# Fitting a helical minibinder to a phage protein

A glutamate held between two binder arginines marks this site on a helix-turn-helix DNA binding domain protein from unclassified Caudoviricetes.

Target sequence: MEKYETIEALYKEKSDLNLKIIALEDKIARSADYAQNHIDLAELAGLYHQEFMIQYEIKAVLDAPKKNVFTKLFTRI

Starting minibinder, 76 residues: SPLERRLSRLIRQPAAALAELHRVRQRAARRRRANGGGPMTPDERADQREIDELRDRLKTLVGQILAVKAILAALA

Structure prediction before any mutation:
Amino acid sequence: MEKYETIEALYKEKSDLNLKIIALEDKIARSADYAQNHIDLAELAGLYHQEFMIQYEIKAVLDAPKKNVFTKLFTRI
Amino acid sequence: SPLERRLSRLIRQPAAALAELHRVRQRAARRRRANGGGPMTPDERADQREIDELRDRLKTLVGQILAVKAILAALA
């Protein structure tokens, strides 16, 4: 139950991030401003890194033993 | 310098990949609308795989560009 709530929150965060990624990808695709594109590409790289970290955390939760209550209590606060 | 030439080649590649990604997303949206919200068809699944592949290619390209820029900055 709690594991599914944590996973649901992570997938929601990933979904919200994907919307930001798509918007930035579309912005860069439409722009001819090279100086701005370099800035936006760096931001895009940061968003891709965040997506990787969320996916890594999802995998960690799915693979975690059921008795990881101690870690959960500290991260909740 | 070889790194500067590599950066020049690399920096142009994301624009082409992003343009293709935009075109594939437009096609996928048209197919989804034509399906009227029904179960995903094989063509729609193929569109999603193509989108995923282009996104993976973009992640590699952007990572390579940032790595080369970091090396050039360290050498300056």
């Amino acid at each position: 139950m709690e594991k599914y709530e944590t996973i649901e929150a992570l997938y929601k965060e990933k979904s919200d991030l994907n919307l930001k990624i798509i918007a930035l990808e579309d912005k860069i695709a439409r722009s001819a401003d090279y100086a701005q594109n370099h800035i936006d590409l760096a931001e895009l790289a940061g968003l891709y890194h965040q997506e990787f970290m969320i996916q890594y955390e999802i995998k960690a939760v799915l693979d975690a033993p059921k008795k990881n209550v101690f870690t959960k209590l500290f991260t909740r606060i | 310098s070889p790194l500067e030439r590599r950066l020049s080649r690399l920096i142009r590649q994301p624009a082409a990949a992003l343009a293709e990604l935009h075109r594939v997303r437009q096609r996928a949206a048209r197919r989804r609308r034509a399906n009227g919200g029904g179960p995903m068809t094989p063509d729609e699944r193929a569109d999603q795989r193509e989108i995923d592949e282009l996104r993976d290619r973009l992640k590699t390209l952007v990572g390579q560009i940032l790595a080369v820029k970091a090396i050039l900055a360290a050498l300056a």

That glutamate is the target's Glu25, and its partners are Arg25 on binder helix 1 and Arg55 on helix 2. Every structure and outcome here comes from prediction, with nothing measured at the bench. Each candidate adds binder mutations to the incumbent, the best design so far, and is compared with it.

## 1. p.Ala17Ser and p.His22Arg

In helix 1, Ala17 has no stable target contact, while His22 grazes the target's Asp26 and Arg30. Predicted affinity is about the same, so the start remains the incumbent. Ser17 stays unengaged. Arg22 forms a salt bridge with Asp26 and lies against Ala29 and Arg30, whose positive charge may offset the benefit.

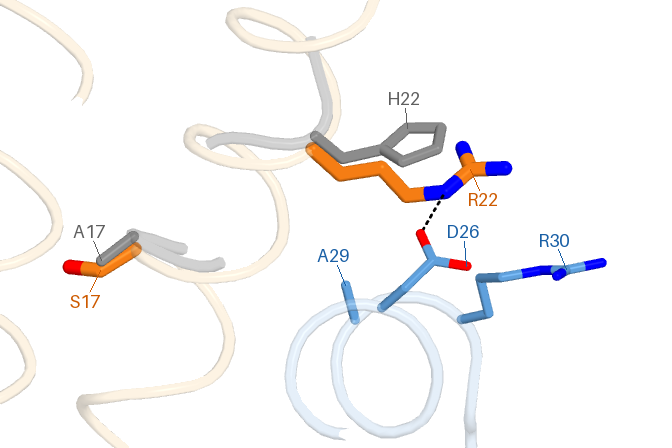
Mutations p.His22Arg and p.Ala17Ser, with old side chains gray, new ones orange, and target Asp26, Ala29 and Arg30 blue. The close-ups each come from a single predicted structure, whose polar contacts are dashed; the discussion ignores those that don't recur across predictions.

## 2. p.His22Asp and p.Arg25Asn

The lightly engaged His22 changes along with Arg25, which rests on target Ile22 and pairs with Glu25. Predicted affinity is far lower, and no reliable binding arrangement emerges. Removing a positive charge and adding a negative one probably suits this acidic patch poorly.

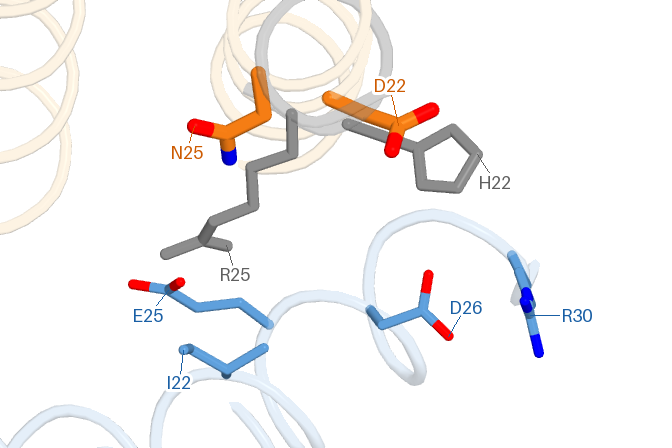
Mutations p.Arg25Asn and p.His22Asp with target Ile22, Glu25, Asp26 and Arg30.

## 3. p.His22Arg and p.Leu58Val

His22 skims target Asp26 and Arg30, and Leu58 in helix 2 leans on target Tyr48. The pair gives higher predicted affinity and becomes the incumbent. Arg22 lies against Ala29 and the like-charged Arg30, while Val58 keeps the Tyr48 contact. Given candidate 1, a better fit of the smaller valine is plausible, but neither mutation is tested alone.

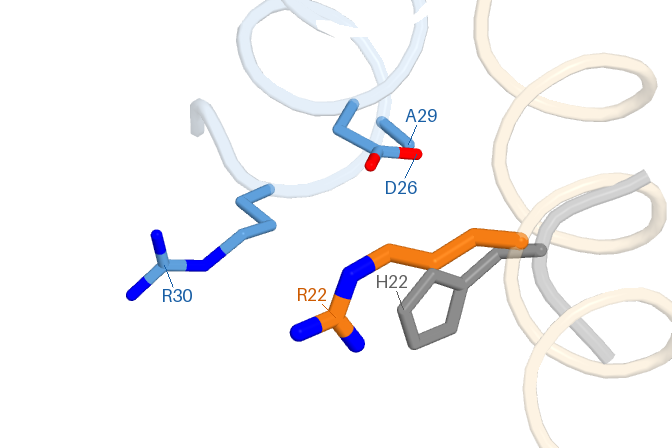
Mutation p.His22Arg with target Asp26, Ala29 and Arg30.

## 4. p.Leu18Asn and p.Arg55Tyr

Leu18 in helix 1 nestles against target Glu25, Ile28 and Ala29; Arg55 forms salt bridges with Glu25 and Glu51. Predicted affinity falls steeply, and the binder's placement is uncertain. Lost nonpolar packing, lost charge pairing or both could be responsible.

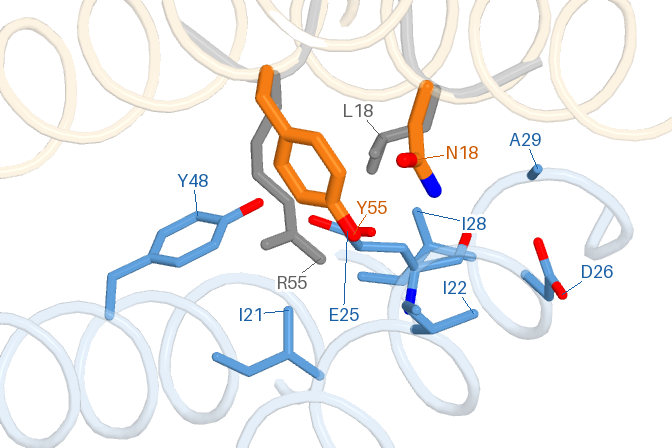
Mutations p.Arg55Tyr and p.Leu18Asn, overlaid on the earlier design's pose, with target Glu25, Ile28, Ala29 and Tyr48.

## 5. p.Arg25Asp

Arg25, the partner of target Ile22 and Glu25, now changes alone. The result is much lower predicted affinity, with no dependable model of the complex. Aspartate likely turns attraction to Glu25 into repulsion.

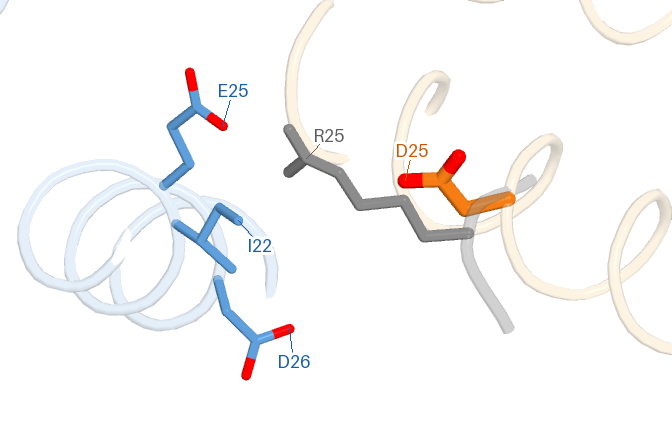
Mutation p.Arg25Asp with target Ile22, Glu25 and Asp26.

## 6. p.Leu21Gly and p.Arg25Trp

Leu21 in helix 1 only brushes target Glu25, with which Arg25 pairs. Predicted affinity drops sharply, leaving the new contacts uncertain. Tryptophan cannot replace the salt bridge, and flexible glycine may also loosen the helix.

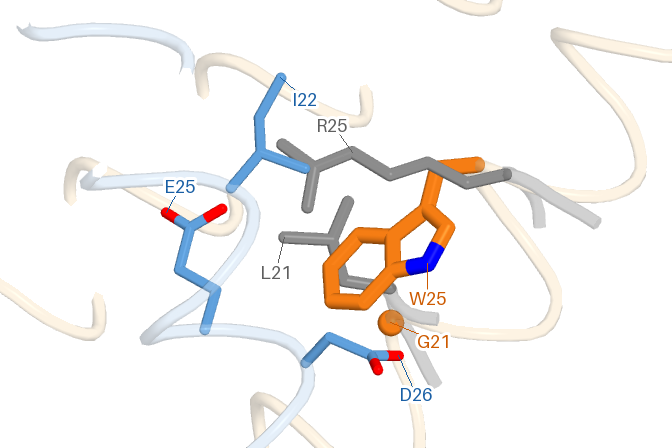
Mutations p.Arg25Trp and p.Leu21Gly with target Ile22, Glu25 and Asp26.

## 7. p.Leu18Ile and p.Leu21Met

Leu18 sits against target Glu25, Ile28 and Ala29, and Leu21 just reaches Glu25. This candidate has far lower predicted affinity. Ile18 keeps Glu25 and Ile28 but loses Ala29, while Met21 remains marginal. Isoleucine branches closer to the backbone than leucine, so shape may matter here, although methionine could share the blame.

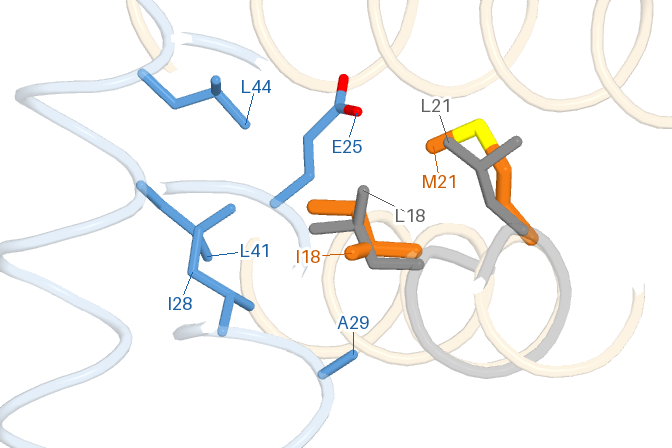
Mutations p.Leu18Ile and p.Leu21Met with target Glu25, Ile28, Ala29, Leu41 and Leu44.

## 8. p.Ala19Arg

Ala19 in helix 1 makes only glancing contact with target Ala29. Predicted affinity rises, and the mutation is carried forward. Arg19 settles against Ala29 without forming a salt bridge, suggesting that its long hydrocarbon stem supplies packing beyond alanine's reach.

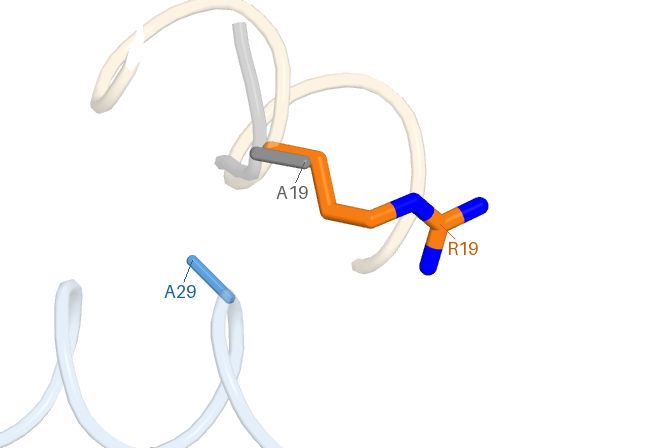
Mutation p.Ala19Arg with target Ala29.

## 9. p.Arg55Phe

Arg55 links target Glu25 and Glu51. With phenylalanine there, predicted affinity is far lower and the binder cannot be placed reliably. As with tyrosine in candidate 4, an uncharged ring seems a poor partner for two carboxylates.

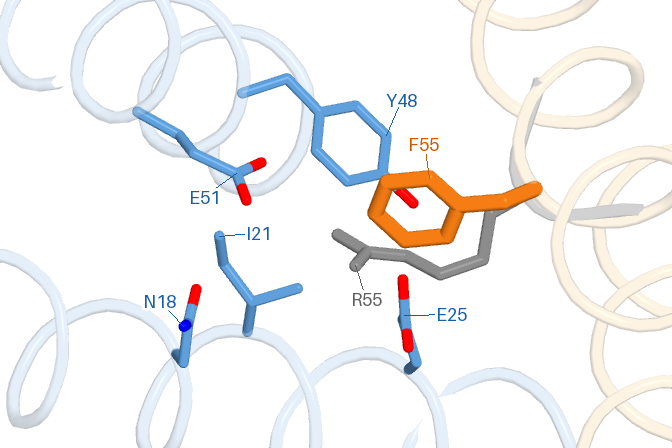
Mutation p.Arg55Phe with target Asn18, Ile21, Glu25, Tyr48 and Glu51.

## 10. p.Ile11Lys and p.Val58Asp

Ile11 in helix 1 rests on target His38, and Val58 on Tyr48. A large fall in predicted affinity follows, with no trustworthy arrangement of the chains. Both mutations put charges where nonpolar groups meet rings, probably making these positions costly to shield from water.

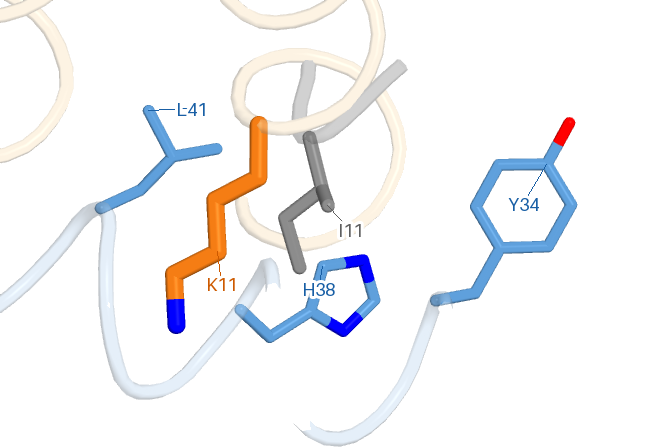
Mutation p.Ile11Lys with target Tyr34, His38 and Leu41.

## 11. p.Asp43Ala

Asp43 in helix 2 has no persistent target contact. Predicted affinity hardly moves, and the incumbent stays. Ala43 is equally unengaged, which likely explains the result. Elsewhere, binder Arg22 gains a salt bridge to target Asp26, without evident benefit.

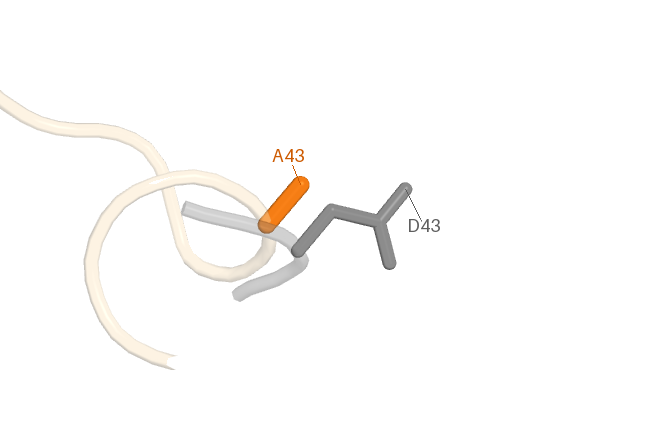
Mutation p.Asp43Ala, with no target residue near enough to draw.

## 12. p.Leu18His and p.Lys59Met

Leu18 contacts target Glu25, Ile28 and Ala29, while Lys59 in helix 2 lies along Tyr48 and pairs with Glu51. Predicted affinity is much lower, and the modelled complex is unreliable. A polar ring may fit leucine's place badly, and methionine cannot form the salt bridge; this candidate does not separate the effects.

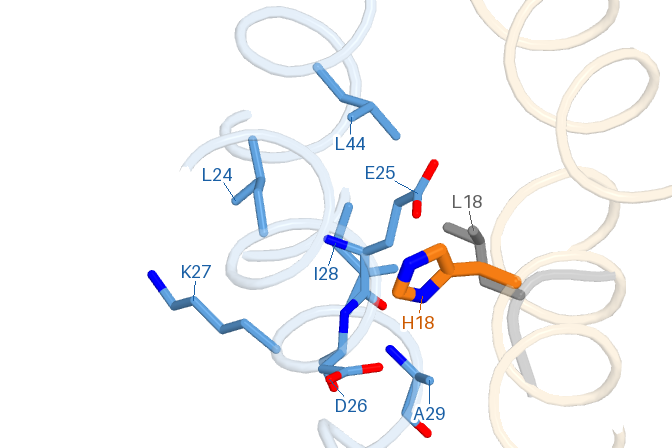
Mutation p.Leu18His, overlaid on the earlier design's pose, with target Glu25, Ile28, Ala29 and their neighbours.

## 13. p.Ile65Met and p.Leu66Met

In helix 2, Ile65 grazes target Leu41 and Leu66 rests on Ala45. Together the mutations raise predicted affinity, and both are kept. Met65 now packs against Leu41, and Met66 covers Ala42 as well as Ala45. Flexible methionines may follow this nonpolar surface more closely. The bridge from binder Arg22 to target Asp26 also appears.

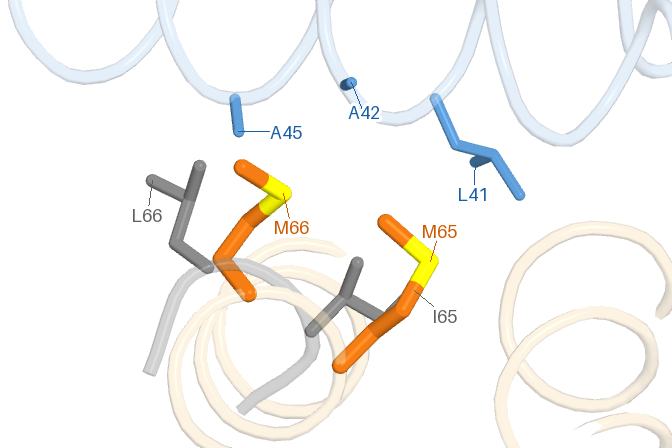
Mutations p.Leu66Met and p.Ile65Met with target Leu41, Ala42 and Ala45.

## 14. p.Leu18Arg and p.Lys69Leu

In this incumbent, Leu18 touches target Glu25 and Ile28, while Lys69 in helix 2 lies against His38 and hydrogen-bonds to it. Predicted affinity plunges, and no clear binding mode remains. Arginine may be too long and polar for position 18, and a leucine side chain cannot keep the hydrogen bond.

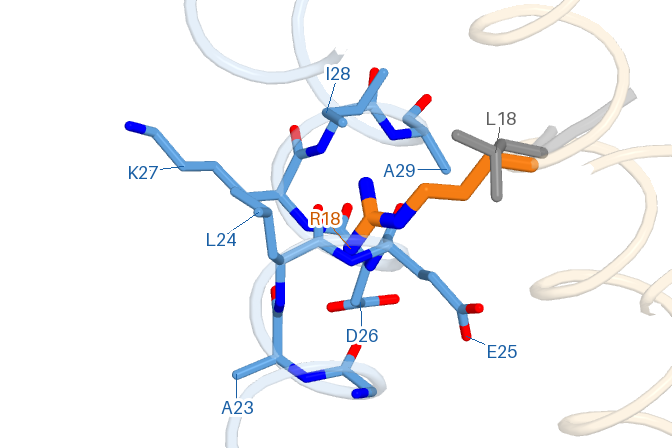
Mutation p.Leu18Arg, overlaid on the earlier design's pose, with target Ile22 through Ala29.

## 15. p.Lys59Thr

Lys59 contacts target Tyr48 and pairs with Glu51. Predicted affinity is essentially unchanged, so lysine stays. Thr59 keeps Tyr48 but loses the salt bridge, and binder Arg55 gains contact with Tyr48. The bridge thus looks dispensable or compensated, which points toward position 18 as the main problem in candidate 12.

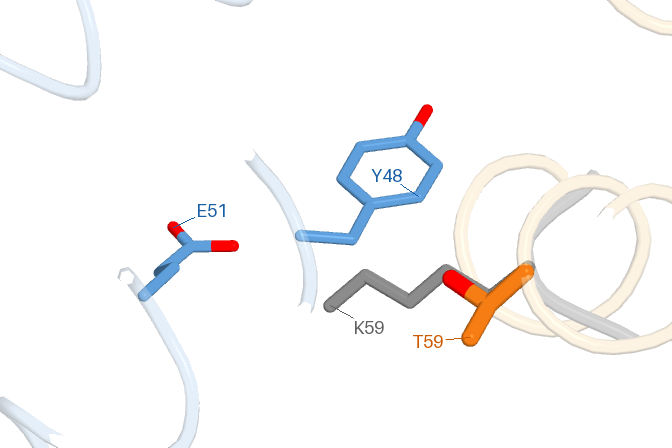
Mutation p.Lys59Thr with target Tyr48 and Glu51.

## 16. p.Pro14Ala

Pro14 sits within helix 1, against target Leu41. Alanine gives higher predicted affinity and is retained. It keeps that contact, while binder Ile11 gains Leu41 and binder Met65 gains Ala42. Proline lacks the backbone hydrogen needed for regular helical bonding, so its removal may let the helix seat better.

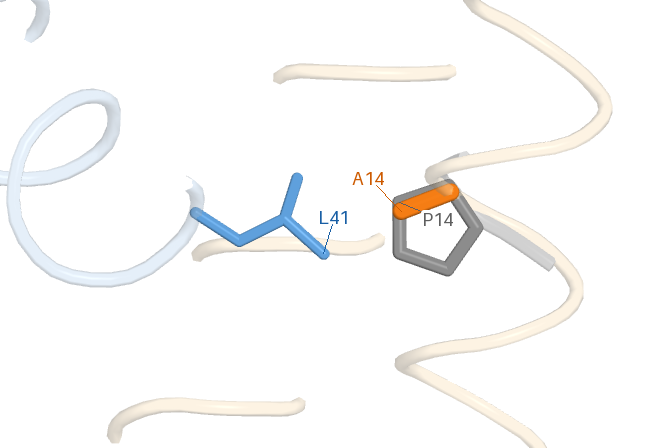
Mutation p.Pro14Ala with target Leu41.

## What this target wants

Candidate 16 is the best design overall, with far higher predicted affinity than the start. It carries p.Pro14Ala, p.Ala19Arg, p.His22Arg, p.Leu58Val, p.Ile65Met and p.Leu66Met.

Final sequence: SPLERRLSRLIRQAAAALRELRRVRQRAARRRRANGGGPMTPDERADQREIDELRDRVKTLVGQMMAVKAILAALA

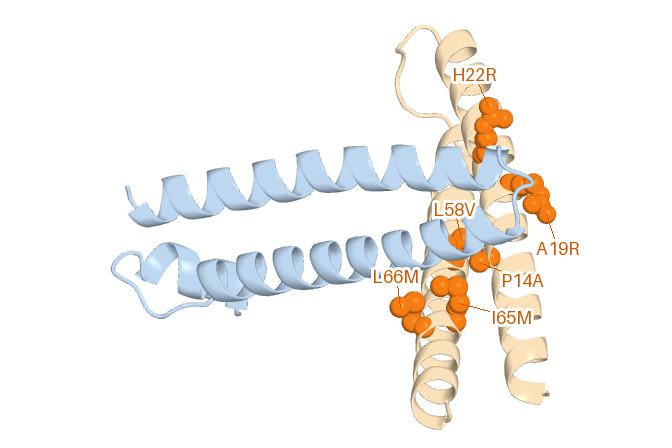
The final complex, with the target pale blue, the binder pale orange and side chains that differ from the start as orange spheres.

The predictions favor arginine at binder positions 25 and 55, both pairing with target Glu25 and the latter also with Glu51. Nearby, they favor leucine at 18 against target Glu25, Ile28 and Ala29, and a long side chain at 19 reaching Ala29. Arginine at 22 is accommodated, though its own benefit is unproven.

Along the rest of the interface, they favor mostly nonpolar packing. Binder Ile11, Ala14 and Met65 gather around target Leu41, Met66 covers Ala42 and Ala45, and Val58 and Val62 meet Tyr48. Binder Ser8 and Lys69 add hydrogen bonds to target Tyr34 and His38, respectively, while position 59 tolerates threonine in place of lysine.

The predictions argue most directly against an acid at 25, an aromatic ring at 55 and proline at 14. Paired mutations also caution against replacing Leu18, even with isoleucine, and against putting charges at 11 and 58.